# Shaping a minibinder for phosphoglycerate mutase

The target is phosphoglycerate mutase from Desulfovibrio vulgaris. The site combines helices, loops and a strand, and mixes arginines and acidic residues with aromatic side chains and methionines.

Target sequence: MGVPTFETTDTPEKNASCAVILLRHAATTGGEGRAIGRTPLPLSPEGLRQAAALCKVMRQCRPAALYASPASRARDTLGPLLDECTVHLIDDMDEIDMGQWDGRTFDSIRQREPEQYNRRGRDMAHFRIPGGETFADVQRRVMTAVRHMAQGPRPAVCITHAGCLRVVACTLTRTPLEDLMSFRFSHLHGLAMTGPSSALHLEKADVTLEDLPSLL

Starting binder, 65 residues: MTVAERAEKIRQYIQILKDLKGDPDVDDNDLQEILWKMEGVVDRLGEVPVPADLFNELASLLASF

The predicted pose of the binder on its target:
Amino acid sequence: MGVPTFETTDTPEKNASCAVILLRHAATTGGEGRAIGRTPLPLSPEGLRQAAALCKVMRQCRPAALYASPASRARDTLGPLLDECTVHLIDDMDEIDMGQWDGRTFDSIRQREPEQYNRRGRDMAHFRIPGGETFADVQRRVMTAVRHMAQGPRPAVCITHAGCLRVVACTLTRTPLEDLMSFRFSHLHGLAMTGPSSALHLEKADVTLEDLPSLL
Amino acid sequence: MTVAERAEKIRQYIQILKDLKGDPDVDDNDLQEILWKMEGVVDRLGEVPVPADLFNELASLLASF
Repeated sequence: MGVPTFETTDTPEKNASCAVILLRHAATTGGEGRAIGRTPLPLSPEGLRQAAALCKVMRQCRPAALYASPASRARDTLGPLLDECTVHLIDDMDEIDMGQWDGRTFDSIRQREPEQYNRRGRDMAHFRIPGGETFADVQRRVMTAVRHMAQGPRPAVCITHAGCLRVVACTLTRTPLEDLMSFRFSHLHGLAMTGPSSALHLEKADVTLEDLPSLL
Repeated sequence: MTVAERAEKIRQYIQILKDLKGDPDVDDNDLQEILWKMEGVVDRLGEVPVPADLFNELASLLASF
């Protein structure tokens, strides 16, 4: 039902085209063993190589629209594309807000707040991180953002986070949110979806950089 | 498998996952989130037995590594 808002002529909407591709940001360093939501992390040497590979692909086959989480690691994944393309930053595509736990080691959280640590483990979907979000909160804001991107020019690419990819995967496969860890995404892997913005469905469950030329 | 046997297996799974820390082939985010889930389940073992379907889910998550 969604029609792209940026059509320049009376041309019919493309029916078989990919609508939105989400990709996890490139590899980072400094977050090992830590709860990372909003804490900035630089790309690792491998992450820089991954960003360069993405940039090469994107120069050859451009999406109709390019989006990113506001996180520095997502923006850094785009590298020089930030200056070469119009990139729309979308707050709702940021990682889960880890609140008071952000940047702390998992061991410290477990040792100092064992009851709350364990409660989260038992209810990943609905436990509210102190001062932060639930994954249910993330699912709502991310799906709103995804539908918005699907209403714009297609195909769209968005650089985002593992948590965002997981909650989208749950939605598109009708998987209970509590089971979100059954979906895993390597850096620069992701998923693609198509269909009307009100009824998006999964097109490809594990998108890689090699897949992008055929999807764009 | 008895309730006690499932509980002991989950403790073993937690130790296996802890031994994977630092492995460059293991995504740290995946490892830590699955550990978080298993540790939460173990904390409840004295209150609520682990149902067989939850146990099977946890075993499948471990096997994916």

Every structure and outcome here comes from computational prediction, and none has been confirmed by experiment. Each step makes a mutation in the best binder so far, called the baseline, and is judged against it.

## Helix 2 and the surface it faces

Problem: Does E33D, in the binder's helix 2, improve affinity?

Solution: No, predicted affinity drops. Glutamate forms a salt bridge with target R120 and lies against M124 and M181. Aspartate keeps M181 but pairs with target R166, while the binder shifts and its N29 and D30 lose that arginine. The shorter acid probably cannot reach the original partner.

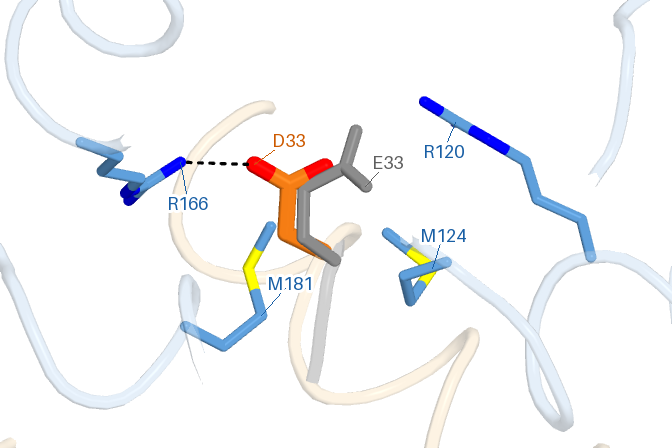
E33D near target R120, M124, R166 and M181, with the old side chain gray, the new one orange and target residues blue. Here and below, any dashes link polar atoms that lie close in one sampled model; a bond that most other predictions lack is treated as absent in the text.

Problem: Would you expect W36Q to destabilise the complex?

Solution: Yes, it is predicted to be far less stable. Tryptophan nestles among target M98, W101, F106, Y117 and R120, and hydrogen-bonds to the Y117 backbone. With glutamine, the binder cannot be placed reliably, suggesting that the broad ring anchors it.

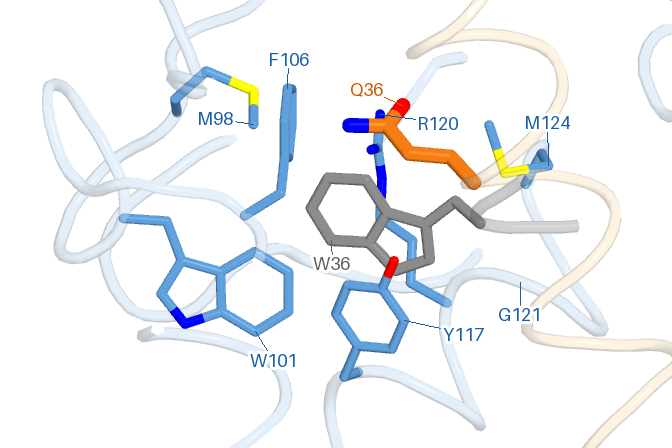
W36Q laid onto the earlier pose, among target residues including W101, F106 and Y117.

Problem: Would D30E bind any differently from the baseline?

Solution: Yes, more weakly in the model. Either acid pairs with target R166 and rests against R184, but binder I34 now loses target M181. The extra length may disturb neighbouring packing.

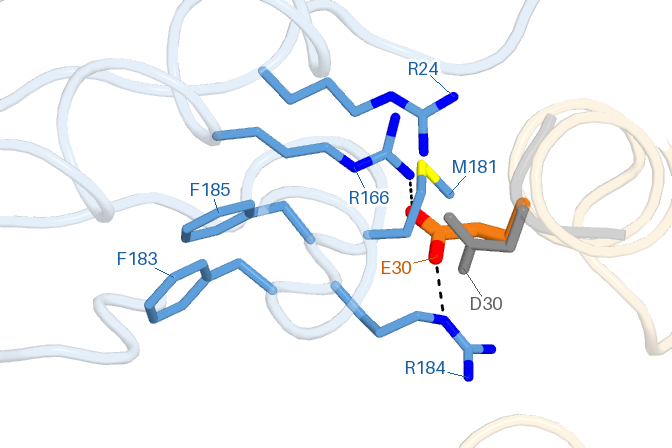
D30E with target residues including R166, M181 and R184.

Problem: Would dropping N29S from the panel mean missing a better binder?

Solution: Yes, it is predicted to bind better and becomes the baseline. Asparagine hydrogen-bonds to target R166, whereas serine only grazes R24. Meanwhile, binder W36 gains contact with target G121, so the smaller residue may let the helix settle more favourably.

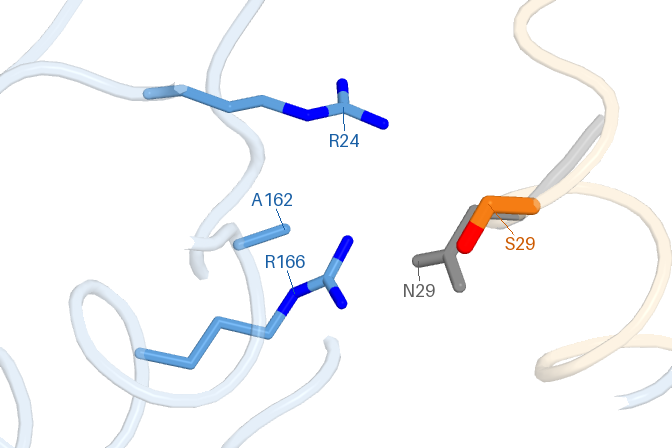
N29S with target R24, A162 and R166.

## Helix 3 and the middle of helix 2

Problem: What would L61P, in helix 3, do to binding?

Solution: It is predicted to weaken it. Leucine touches target M181, while proline holds no consistent contact. The binder shifts, gaining helix 1 contacts, but its D30 loses target R184 and its E33 loses M124. Proline lacks a backbone NH and may distort the helix.

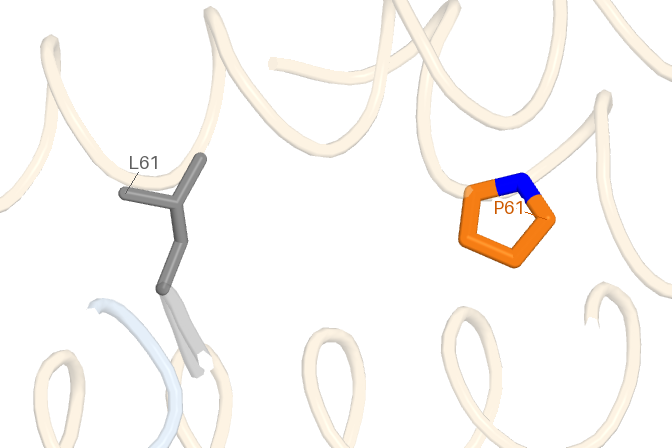
L61P, with the old binder laid onto the new pose and no target residue close enough to draw.

Problem: Back in helix 2, can you tell me whether E33Q improves affinity?

Solution: No, predicted affinity is steady, and E33 stays. Glutamine replaces the salt bridge to target R120 with a hydrogen bond and still meets M124 and M181. Taken with E33D, this suggests that reach matters more than charge.

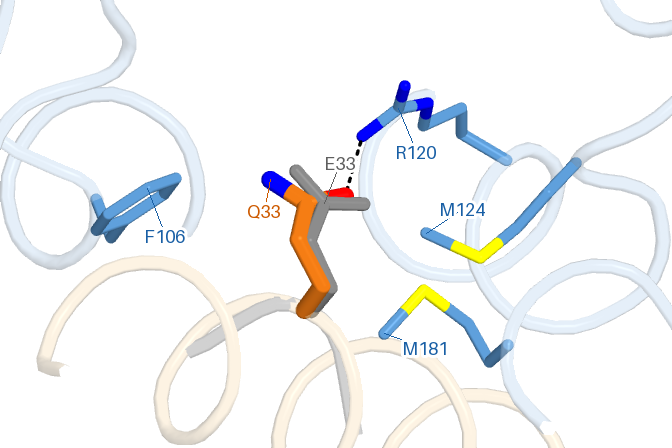
E33Q with target F106, R120, M124 and M181.

Problem: Would I34Y destabilise the complex?

Solution: Yes, predicted stability falls sharply. Isoleucine sits against target M181, which tyrosine scarcely brushes, and binder W36 loses target G121. The ring is probably too bulky for this position.

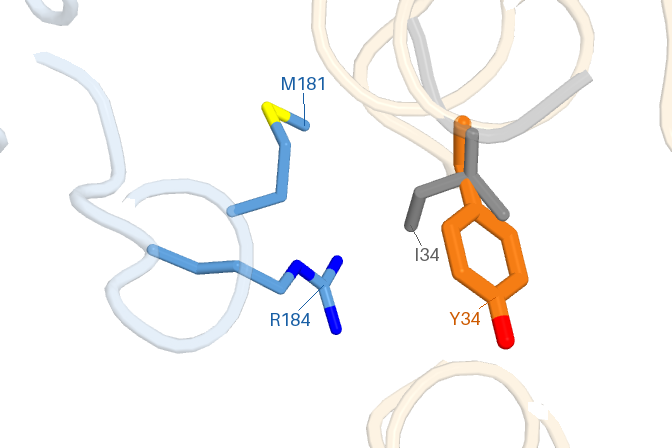
I34Y with target M181 and R184.

Problem: Would Q32I change how tightly the binder holds on?

Solution: Yes, it is predicted to bind more strongly, and it joins N29S in the baseline. Glutamine contacts target F106, and isoleucine adds target G33. A nonpolar side chain plausibly suits the phenyl ring better.

The binder also shifts, which may contribute: its K9 pairs with target D179, its D23 pairs with R184, and its I16 meets S182. In exchange, binder D30 loses target R184 and binder E33 loses M124.

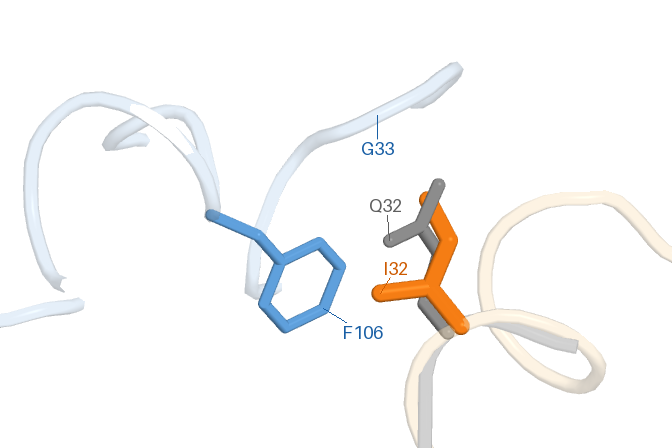
Q32I with target G33 and F106.

## Helix 1 beside target S182 and R184

Problem: Would leaving out I16V mean missing a better binder?

Solution: No, modelled binding is about the same, so I16 stays. Both side chains touch target S182, apparently making the extra methyl group dispensable. New salt bridges from binder K9 to target E178 and binder D30 to target R24 bring no clear benefit.

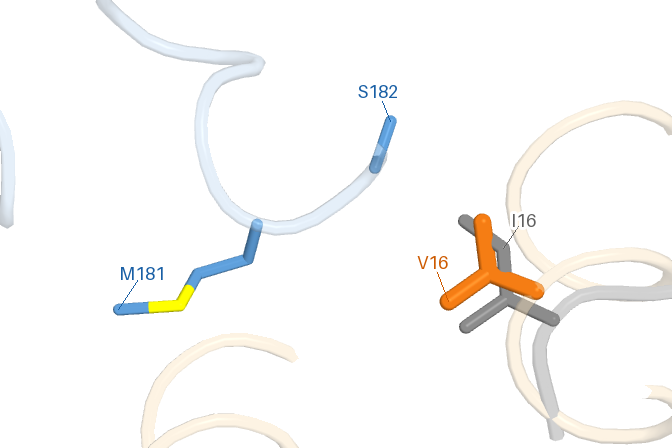
I16V with target M181 and S182.

Problem: What, if anything, do you expect L20E to do to binding?

Solution: It is predicted to weaken it greatly. Leucine only skims target R184, whereas glutamate lies against it and forms a salt bridge, so the contacts do not explain the loss. One possibility is that removing water from the acid costs more than the pairing repays.

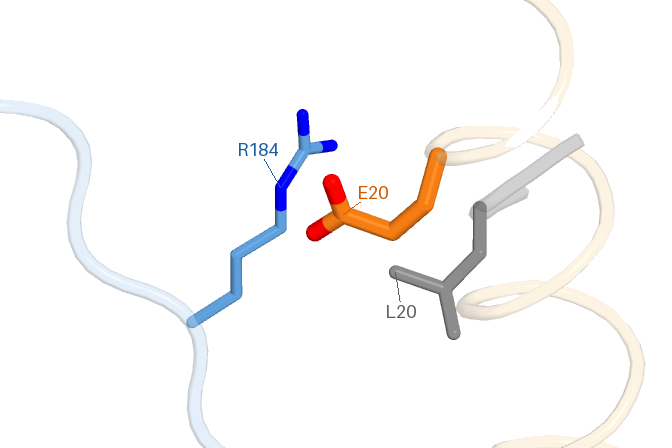
L20E with target R184.

## Along helix 2

Problem: Does E33Y raise affinity?

Solution: No, predicted affinity falls steeply. Glutamate touches target F106 and pairs with R120, while tyrosine leaves the binding arrangement uncertain. Together, the variants here suggest a need for a flexible polar side chain of glutamate's length.

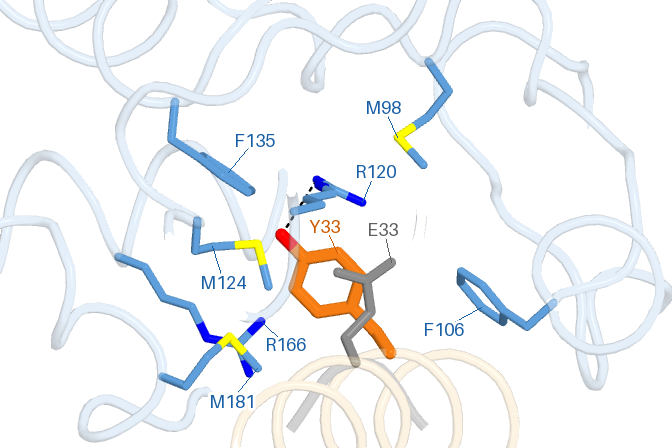
E33Y among target residues including F106, R120, M124 and M181.

Problem: Should we expect I34D to destabilise the complex?

Solution: Yes, the modelled complex is less stable. Isoleucine contacts target M181 and R184, whereas aspartate keeps M181 and pairs with R166. Binder D30 loses that arginine, and binder S29 and I32 lose target R34 and G33, respectively. The acids may compete, and with I34Y in mind, position 34 seems to prefer a medium-sized hydrophobic residue.

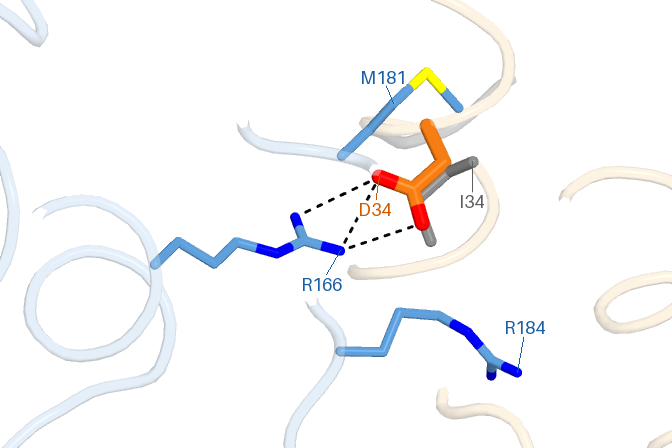
I34D with target R166, M181 and R184.

Problem: Would R44Y bind any differently from the baseline?

Solution: No, predicted binding is essentially unchanged, and R44 stays. Both residues lie against target R122. Tyrosine removes a close approach of positive charges but gives up a hydrogen bond to the R122 backbone, and these effects may cancel.

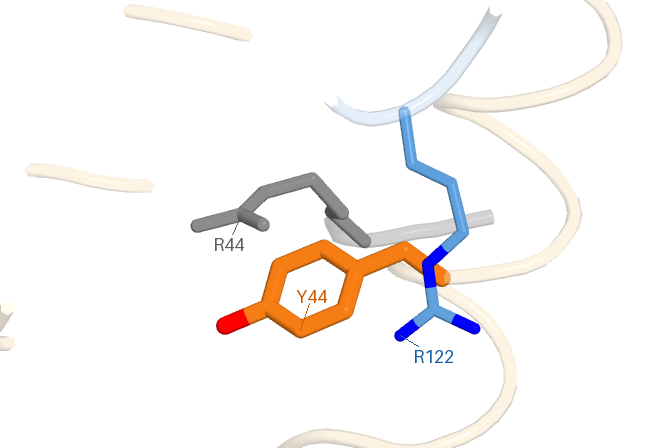
R44Y with target R122.

Problem: If we pass over M38Y, do we miss a better binder?

Solution: Yes, predicted binding improves, and the mutation enters the baseline. Methionine has no consistent target contact, while tyrosine lightly brushes target M181 and S182. Binder R44 loses its close charge encounter with target R122, and binder I32 loses target G33. These small changes do not clearly explain the gain.

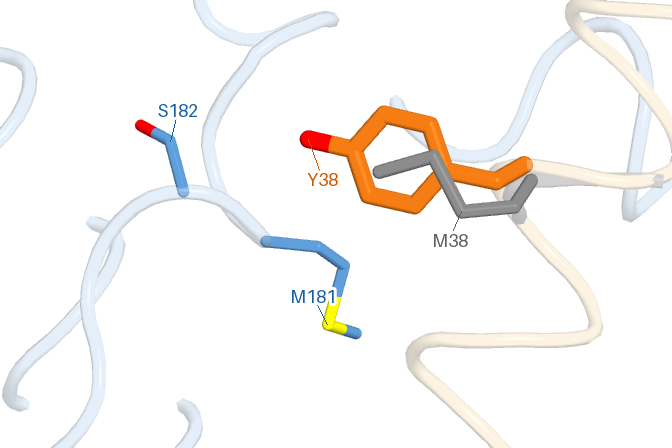
M38Y with target M181 and S182.

## Helix 1 along target D179 to R184

Problem: What would you expect L20Y to do to binding strength?

Solution: Probably nothing, according to the prediction, so L20 stays. Leucine now rests on target R184. Tyrosine keeps that contact, touches M181, and hydrogen-bonds to R166 and the backbones of M181 and F183. Contacts lost by binder S29, E33 and I34 may offset these gains. Set beside L20E, this suggests that the position tolerates bulk better than negative charge.

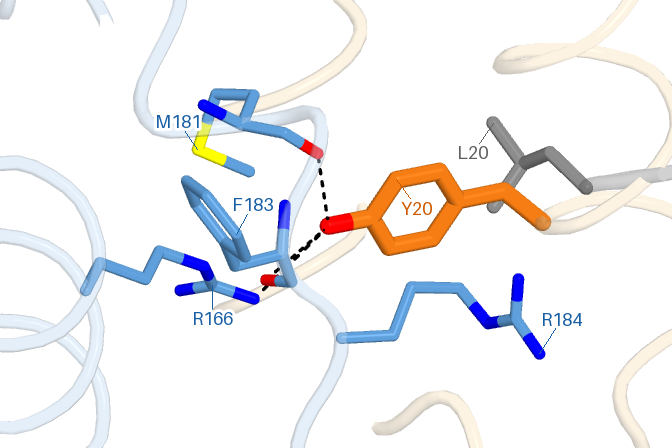
L20Y with target R166, M181, F183 and R184.

Problem: Can you tell me whether K9Y improves affinity?

Solution: No, computed affinity drops. Lysine forms a salt bridge with target D179, while tyrosine finds no lasting partner. Binder D30 gains a bridge to target R24, but that apparently does not compensate.

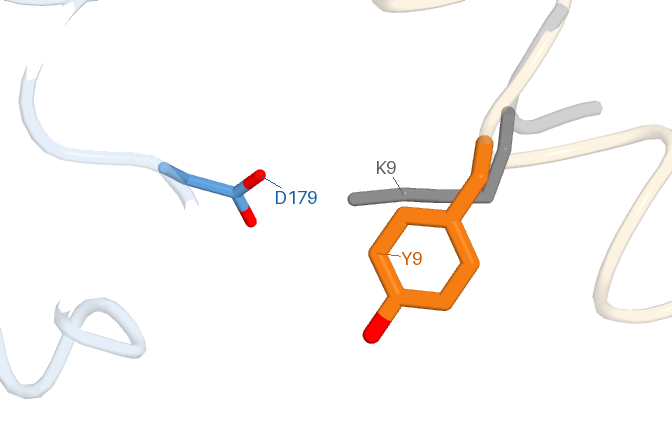
K9Y with target D179.

## The whole interface

The best design carries N29S/Q32I/M38Y. It is predicted to bind far better than the starting binder, and its interface is modelled with confidence.

Final sequence: MTVAERAEKIRQYIQILKDLKGDPDVDDSDLIEILWKYEGVVDRLGEVPVPADLFNELASLLASF

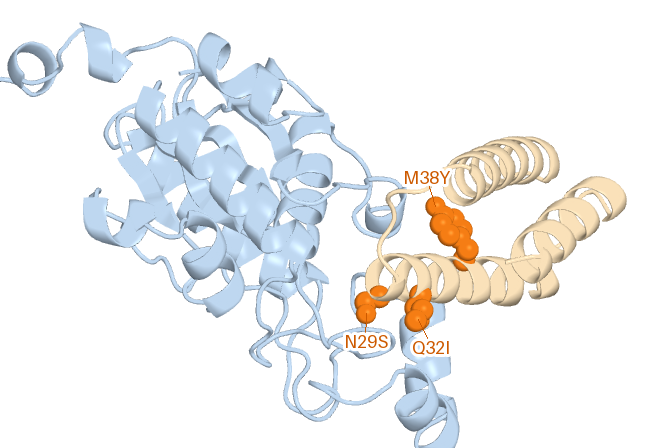
The final complex, with the target pale blue, the binder pale orange and the side chains of N29S/Q32I/M38Y as orange spheres.

The predictions favour an interface built on binder helix 2. Position 36 wants tryptophan's broad ring against target W101, F106 and Y117. Isoleucine suits position 32 beside target F106, and position 34 beside target M181 and R184. Position 33 takes glutamate or glutamine to reach target R120, while position 30 prefers the shorter aspartate beside R166. A small serine at 29 hydrogen-bonds to the backbone of target G31 and R34, and tyrosine is favoured at 38 for less certain reasons.

Around this core, the predictions favour lysine at binder position 9, opposite target D179. Binder D23, D27 and E47 pair with target R184, R24 and R122, respectively, although no step tests them. There is room for valine at binder position 16 and tyrosine at 20 or 44.

The predicted changes to avoid are glutamine at 36, a shorter acid or an aromatic ring at 33, a longer acid at 30, bulk or negative charge at 34, an acid at 20, tyrosine at 9 and proline at 61. Even on this arginine-rich surface, the predictions favour side chains that fit over simply adding salt bridges.